Biochemist: The target is the PDZ domain of RseP, the regulator of sigma-E protease from Escherichia coli: VRPVVGEIAANSIAAEAQIAPGTELKAVDGIETPDWDAVRLQLVDKIGDESTTITVAPFGSDQRRDVKLDLRHWAFEPDKEDPVSSLGIRPRGP

The starting binder is a nanobody of 121 residues: QVQLQESGGGVVGPGGSLRLACAFSGRNFEYYIMAWFRQTPGEERDFVAAISNDGGDTSYGDFVEGRFTITRDNAKNTVNLQMNFLKPEDTADYYCAARLIYAESPDYHYWGQGTQVTVSS

Here is the predicted structure of the unmutated complex.
Amino acid sequence: VRPVVGEIAANSIAAEAQIAPGTELKAVDGIETPDWDAVRLQLVDKIGDESTTITVAPFGSDQRRDVKLDLRHWAFEPDKEDPVSSLGIRPRGP
Amino acid sequence: QVQLQESGGGVVGPGGSLRLACAFSGRNFEYYIMAWFRQTPGEERDFVAAISNDGGDTSYGDFVEGRFTITRDNAKNTVNLQMNFLKPEDTADYYCAARLIYAESPDYHYWGQGTQVTVSS
């Protein structure tokens, strides 16, 4: 399943980076993300970093663009929340 | 990027012991479930053991029959497999594998190169 954003939480890291519902995540720091597990793998690698760059394709567009996320205050509990939800991103559900 | 390197394989007689190690190179080891699998040529890969990211839960393949113990050390980024009472049937290549605790798929994402264990009379 392609990693398409369903909802964005207000005042989240993703909201501040202006990621919108319907956006597809294509890569994290240049590494292709064909599904949400690939996104999660790359995000775990960024824990402790100050920022990461996500390549996105906005809804209805085949144009890729890069979005920089500020991770300096990124924190979450491993057993309660995955790295995608901790950024304020809810995957498009079934 | 995560890389896994196994060591500790070798040749041992029946009833002997070996201790395998897996070195995890990468960040955030504590977010991965770690496992051992084994494979003989021409056979499907068999599940040997798994350990949760915090080390609190373990599981073993039925053939282990209490002879093996998986452990991890999150400070050293290592996983070990203590193998006791080895039998000729335990002869195989042993692989370390890693899977993210958040993954929806049950598949393991990263694999080592393998270390050969040979139990010979």
């Amino acid at each position: 399943v392609r990693p398409v954003v369903g909802e964005i939480a207000a005042n989240s890291i993703a909201a501040e980076a202006q990621i919108a519902p319907g956006t597809e995540l294509k890569a994290v720091d240049g590494i292709e993300t064909p599904d949400w597990d690939a996104v999660r793998l790359q995000l775990v690698d960024k824990i402790g970093d100050e920022s990461t760059t996500i390549t996105v394709a906005p809804f209805g567009s085949d144009q890729r663009r890069d979005v920089k996320l500020d991770l300096r205050h990124w924190a979450f509990e491993p057993d309660k929340e995955d790295p995608v939800s901790s950024l304020g991103i809810r995957p498009r559900g079934p | 990027q995560v890389q896994l390197q196994e060591s500790g394989g070798g040749v041992v007689g029946p009833g002997g012991s070996l201790r395998l190690a897996c070195a995890f190179s990468g960040r955030n080891f504590e977010y991965y479930i770690m496992a051992w699998f084994r494979q003989t040529p021409g056979e499907e890969r068999d599940f040997v053991a798994a350990i949760s990211n915090d080390g609190g839960d373990t599981s073993y393949g039925d053939f282990v029959e209490g002879r093996f113990t998986i452990t991890r050390d999150n400070a050293k980024n290592t996983v070990n497999l203590q193998m006791n009472f080895l039998k000729p049937e335990d002869t195989a290549d042993y692989y370390c594998a890693a899977r993210l605790i958040y993954a929806e798929s049950p598949d393991y994402h990263y694999w080592g190169q393998g270390t050969q264990v040979t139990v010979s009379s």

Where do they meet?

Structural biologist: On a target helix bearing Asp37, Arg40, Leu41, Val44 and Asp45, and on nearby stretches that include Ile47, Asp49, Phe76, Pro78, Asp82 and Pro83. The nanobody uses Arg27, Asn28 and Tyr31 of CDR1, and CDR3 residues between Leu100 and Tyr110. Numbering is sequential along each chain, and every mutation is in the nanobody. All structures and effects on binding here come from prediction, not from laboratory measurement.

Biochemist: What does the first step, Tyr31→Leu + Tyr102→Gly, do?

Structural biologist: Predicted binding is about unchanged, so the starting design remains the current lead. Leu31 keeps the target's Pro78 and reaches Asp79, but gives up Val44 and Ile47. Gly102 loses the tyrosine's packing against the target's Val44, Phe76, Pro78, Asp82 and Pro83, while the binder's Asn28 settles against Val44. The contacts don't explain why so much loss costs so little.

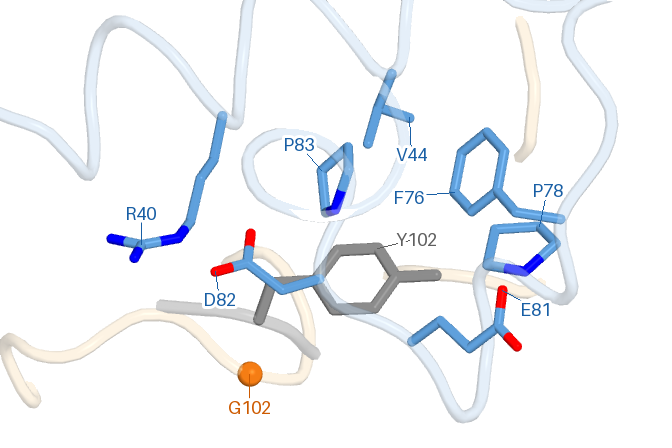
Tyr102→Gly near the target's Val44, Phe76, Pro78 and Pro83, with the old side chain gray, the new one orange and target residues blue. The close-ups each come from a single predicted structure, whose polar contacts are dashed; a bond that most other predictions lack is treated as absent in the text.

Biochemist: And Ala103→Arg + Tyr110→Phe?

Structural biologist: They come out level by the score and are not kept. Arg103 forms a salt bridge with the target's Asp37, which alanine only grazed, and Phe110 rests on Leu41 as tyrosine did. However, the binder's Ser105 loses its backbone hydrogen bond to Asp37, and Tyr102 and Glu104 lose some packing, so gains and losses may cancel.

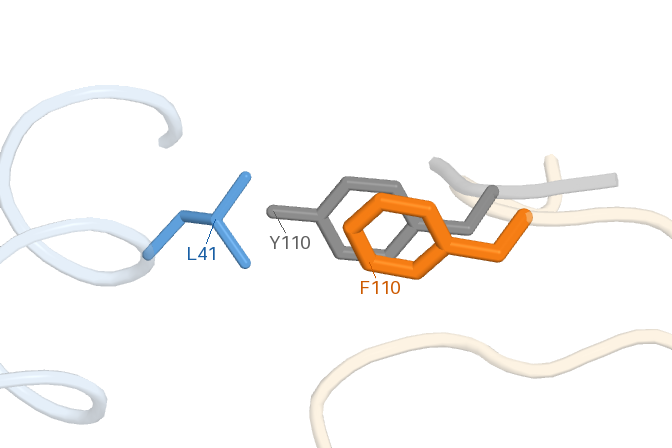
Tyr110→Phe beside the target's Leu41.

Biochemist: What about Tyr31→Asn alone?

Structural biologist: It is predicted to weaken binding. The tyrosine lies against the target's Val44, Ile47 and Pro78, and with asparagine the nanobody cannot be placed reliably. A short polar side chain probably covers that nonpolar patch poorly.

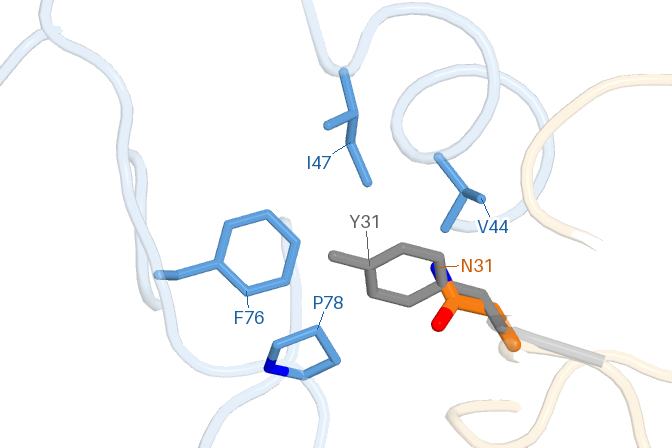
Tyr31→Asn with the target's Val44, Ile47, Phe76 and Pro78.

Biochemist: How does Leu100→Ile + Tyr102→Trp fare?

Structural biologist: This pair is predicted to improve binding and becomes the current lead. Ile100 touches the target's Arg40, Leu41 and Val44, as leucine did. Trp102 keeps all the tyrosine's packing and adds hydrogen bonds to the target backbone at Pro78 and Glu81. The binder's Asn28 also gains one to the backbone of Ile47. An indole offers both a broad nonpolar face and a hydrogen-bond donor, which plausibly suits this spot, but the two mutations share the credit.

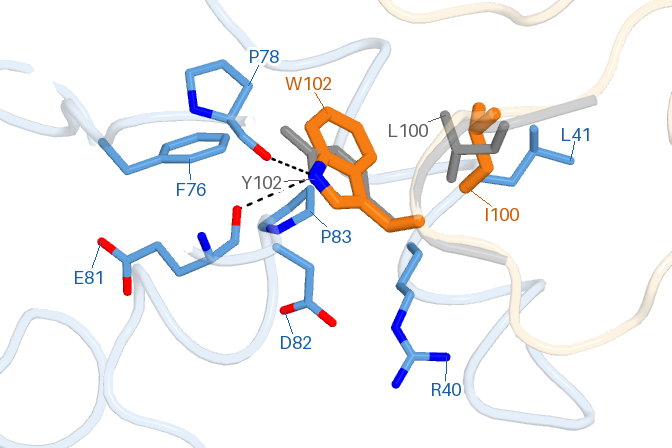
Tyr102→Trp + Leu100→Ile among the target's Arg40, Leu41, Phe76, Pro78 and Glu81.

Biochemist: What happens with Asn28→Gly + Tyr31→Glu?

Structural biologist: They are expected to hurt badly, and no trustworthy pose emerges. Glycine has no side chain to replace Asn28's hydrogen bonds to the target backbone at Val44 and Ile47. Glutamate brings a negative charge to a nonpolar patch flanked by acidic residues. Either could be responsible.

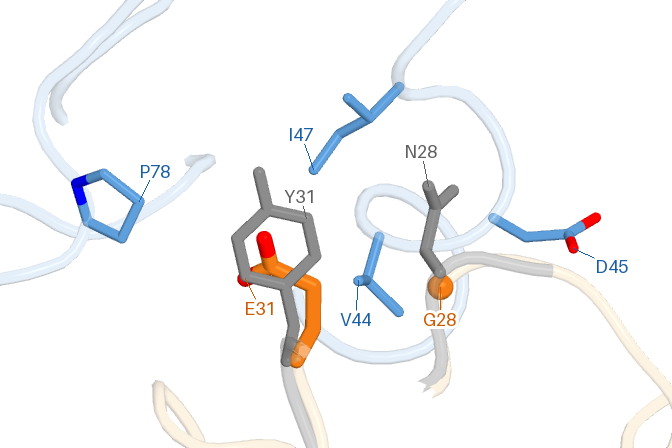
Tyr31→Glu + Asn28→Gly, overlaid on the earlier design's pose, near the target's Val44, Asp45, Ile47 and Pro78.

Biochemist: And Tyr31→Phe + Tyr32→Lys?

Structural biologist: That variant is far inferior by the score. Phe31 keeps the target's Ile47 and Pro78 but loses Val44. Lys32 forms a salt bridge with Asp45, whereas the tyrosine just brushed Leu41 and Val44, and the binder's Asn28 loses its bond to Ile47. An exposed salt bridge may be poor compensation for a looser fit of CDR1.

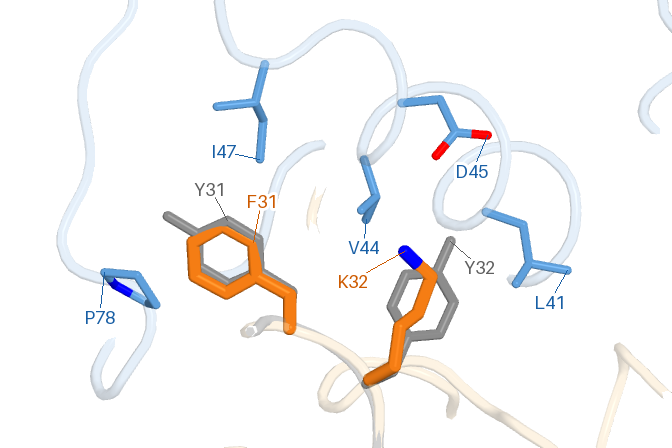
Tyr31→Phe + Tyr32→Lys with the target's Leu41, Val44, Asp45, Ile47 and Pro78.

Biochemist: What comes of Ile100→Gln + Trp102→His?

Structural biologist: Binding is predicted to weaken sharply, with no dependable placement of the nanobody. Both original side chains cover the target's Val44, with isoleucine extending to Leu41 and tryptophan to Phe76 and the prolines. The more polar replacements probably suit that surface poorly.

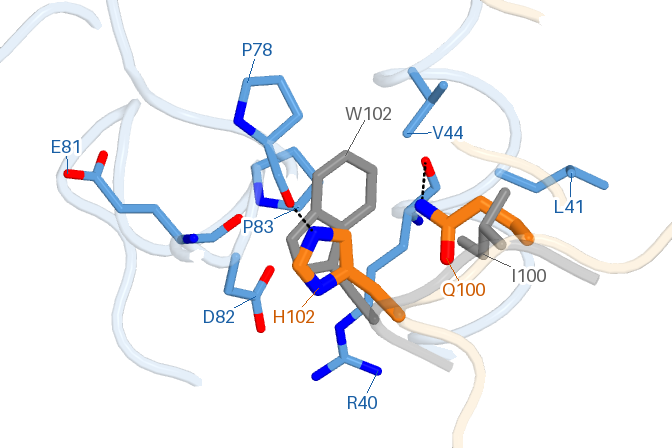
Trp102→His + Ile100→Gln near the target's Arg40, Leu41, Val44, Pro78 and Pro83.

Biochemist: How about Arg27→Ala + Ser105→Thr?

Structural biologist: They are predicted to impair binding severely, and the pose is again uncertain. Arg27 hydrogen-bonds to the target backbone at Asp45 and Ile47 and pairs with Asp49, none of which alanine's methyl group can do. Ser105 binds Asp37 through its backbone, which threonine could in principle preserve. I suspect the missing arginine, though this step can't separate them.

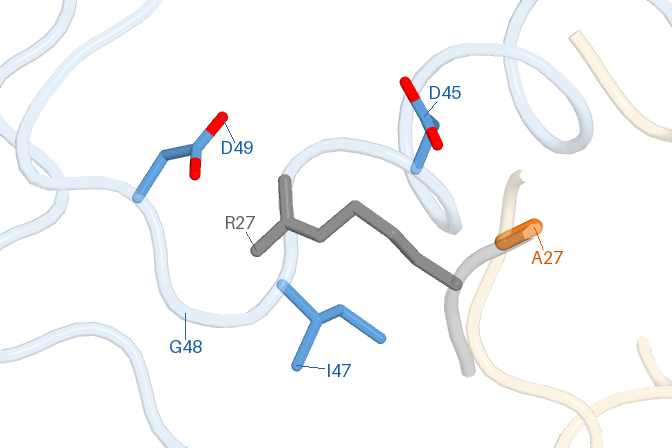
Arg27→Ala, overlaid on the earlier design's pose, beside the target's Asp45, Ile47, Gly48 and Asp49.

Biochemist: What is the result of Asn28→Tyr + Tyr32→Thr?

Structural biologist: The pair is expected to hurt. Tyr28 leans on the target's Val44 and Asp45 in place of asparagine's hydrogen bonds, and Thr32 makes no lasting contact. The binder's Tyr31 and Ile100 both lose Val44, so the bulky ring at 28 may be displacing them.

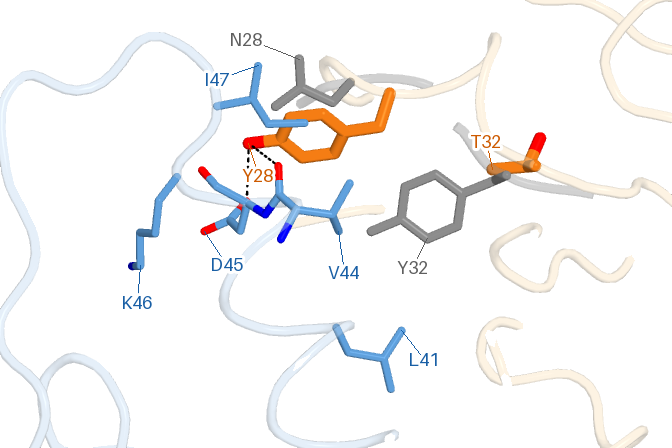
Asn28→Tyr + Tyr32→Thr near the target's Leu41, Val44, Asp45 and Ile47.

Biochemist: And Arg99→Thr by itself?

Structural biologist: It is predicted to strengthen binding, and joins Ile100 and Trp102 in the current lead. Neither residue at 99 touches the target consistently, so contacts offer no explanation. An effect on the shape of CDR3 is conceivable, but that is a guess.

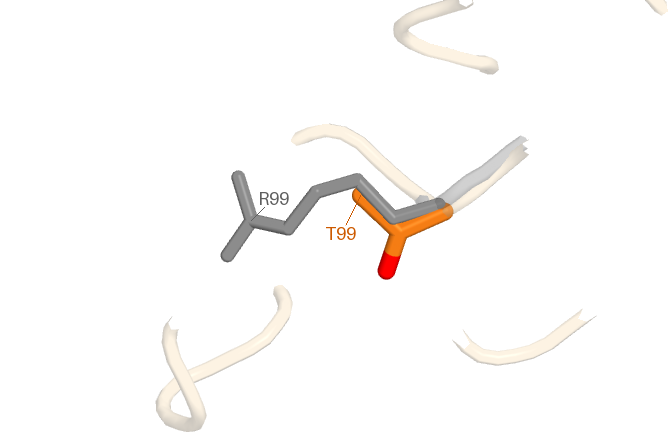
Arg99→Thr, with no target residue close enough to be drawn.

Biochemist: What does Arg27→Leu + Tyr31→Pro do?

Structural biologist: By the score, it is greatly inferior. Leu27 loses the arginine's hydrogen bonds and salt bridge, and Pro31 retains only the target's Pro78. The binder's Trp102 also leaves Val44, Phe76 and Pro78 for Lys80 and Glu81. Losing the CDR1 contacts seems to unsettle CDR3 as well.

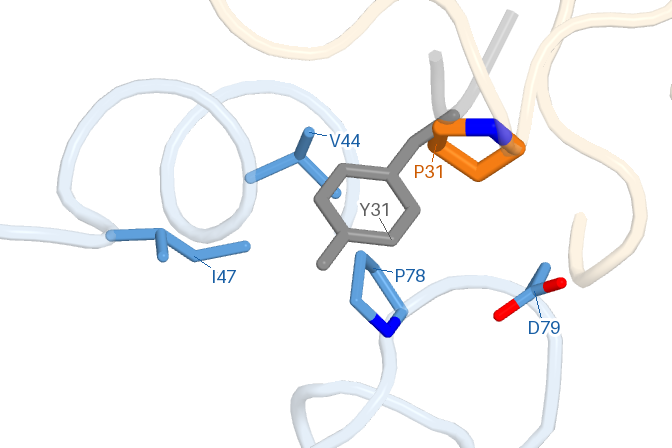
Tyr31→Pro with the target's Val44, Ile47, Pro78 and Asp79.

Biochemist: Then Ile100→Leu + Tyr110→Met?

Structural biologist: These are predicted to impair binding substantially. Leu100 meets the same target residues as isoleucine, but Met110 hardly reaches Leu41, where the tyrosine ring rested. In the binder's CDR1, Tyr31 and Tyr32 lose Val44, and Asn28 loses its bond to Ile47. Small changes of shape in CDR3 may therefore spread across the interface.

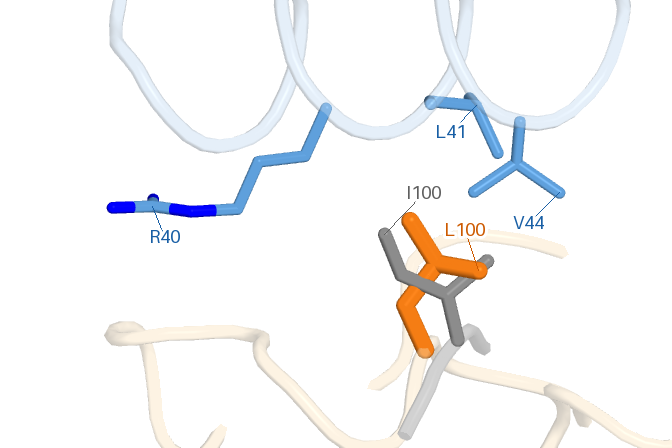
Ile100→Leu beside the target's Arg40, Leu41 and Val44.

Biochemist: What about Ile100→Leu + Trp102→Tyr?

Structural biologist: Restoring both starting residues, with Thr99 still present, is expected to hurt a great deal. Leu100 again keeps its partners. Tyr102 still bonds to the target backbone at Pro78 but loses Glu81 and Phe76, though the binder's Tyr31 picks up Phe76. Asn28 once more loses Ile47, and Tyr32 leaves Val44. This supports the value of Ile100 and Trp102 as a pair.

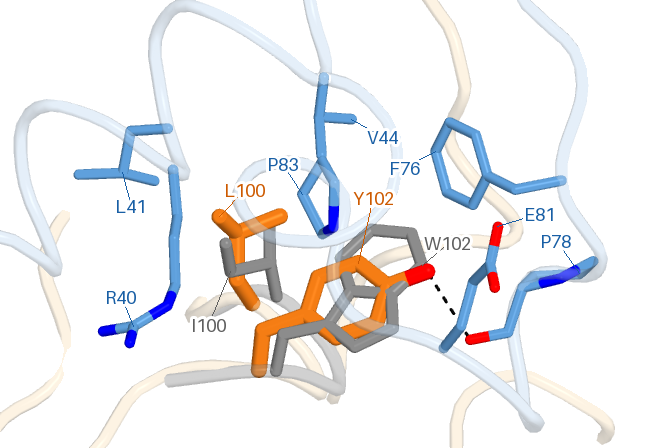
Trp102→Tyr + Ile100→Leu among the target's Arg40, Leu41, Val44, Phe76, Pro78 and Glu81.

Biochemist: And Trp102→Tyr + His109→Gln?

Structural biologist: Binding is predicted to weaken, though less than in the previous step. Tyr102 gains the target's Arg40 but again lacks Phe76 and the Glu81 hydrogen bond, while Gln109 touches Leu41 as histidine did. The milder loss with isoleucine retained hints that both 100 and 102 matter, although Gln109 clouds the comparison.

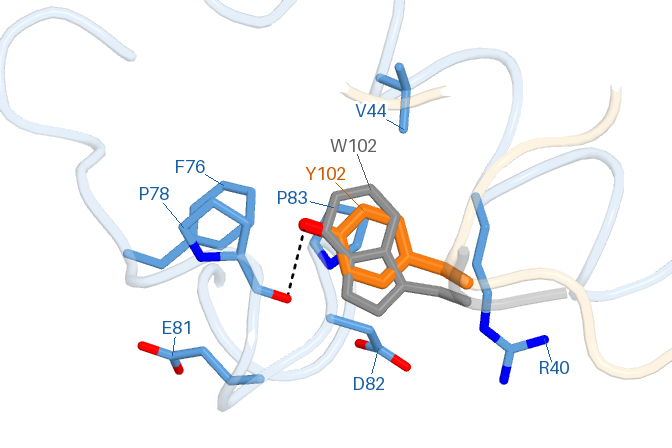
Trp102→Tyr near the target's Arg40, Val44, Phe76, Pro78 and Glu81.

Biochemist: How does Asn28→Met do alone?

Structural biologist: It is inferior by the score. Methionine lies against the target's Val44 and Ile47 but cannot reproduce the amide's hydrogen bonds to their backbone. The binder's Tyr31 and Tyr32 also lose Val44. As with tyrosine at 28, extra packing seems a poor substitute for a compact hydrogen-bond donor.

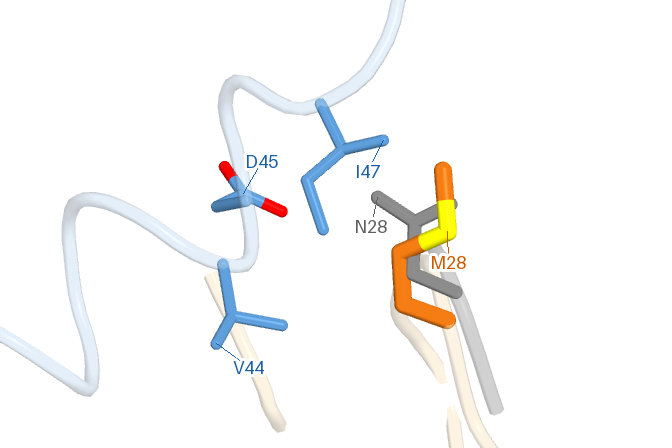
Asn28→Met beside the target's Val44, Asp45 and Ile47.

Biochemist: What about Tyr31→His + Tyr32→Arg?

Structural biologist: They are predicted to impair binding greatly. Both positions lose the target's Val44, although His31 keeps Ile47 and Pro78, and Arg32 pairs with Asp45. The binder's Asn53 and Ile101 pick up Asp79, while Trp102 moves off Val44, Phe76 and Pro78 toward Lys80. As with Lys32, the new salt bridge comes with poorer coverage of the nonpolar surface.

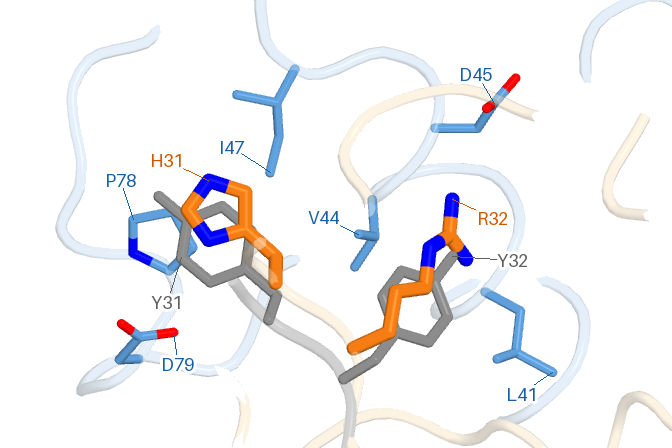
Tyr31→His + Tyr32→Arg with the target's Leu41, Val44, Asp45, Ile47, Pro78 and Asp79.

Biochemist: Which design is best overall?

Structural biologist: The one carrying Arg99→Thr + Leu100→Ile + Tyr102→Trp. It is far superior to the start by the score, and its interface is predicted with confidence. Its sequence is: QVQLQESGGGVVGPGGSLRLACAFSGRNFEYYIMAWFRQTPGEERDFVAAISNDGGDTSYGDFVEGRFTITRDNAKNTVNLQMNFLKPEDTADYYCAATIIWAESPDYHYWGQGTQVTVSS

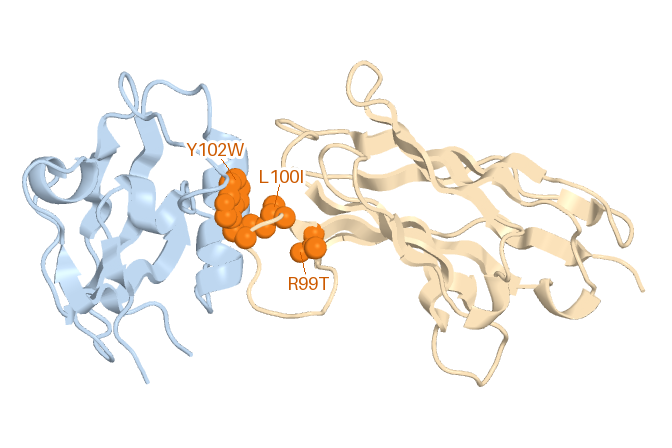
The final complex, with the target pale blue, the binder pale orange and the side chains that differ from the start as orange spheres.

Biochemist: So what does this target want from a binder?

Structural biologist: The predictions favor nonpolar cover over the target's Val44 and its neighbors, edged with hydrogen bonds to the target backbone. In CDR3, that means isoleucine at 100 against Leu41 and Val44, paired with tryptophan at 102 reaching Phe76, Pro78 and Glu81. Threonine is preferred to arginine at 99, for reasons the contacts don't reveal. In CDR1, they favor arginine at 27 for Asp49 and the nearby backbone, asparagine at 28 as a compact donor, and tyrosines at 31 and 32 around Val44. The binder's His109 and Tyr110 cover Leu41, and Glu104 and Ser105 engage Arg40 and Asp37, though none is tested alone.

The predictions argue against polar replacements at 31, 100 and 102, bulky residues at 28, removing Arg27, and trading packing for a salt bridge from 32 to Asp45. Much of this rests on paired mutations, and the neutral result with Leu31 and Gly102 shows that contacts alone don't settle predicted binding.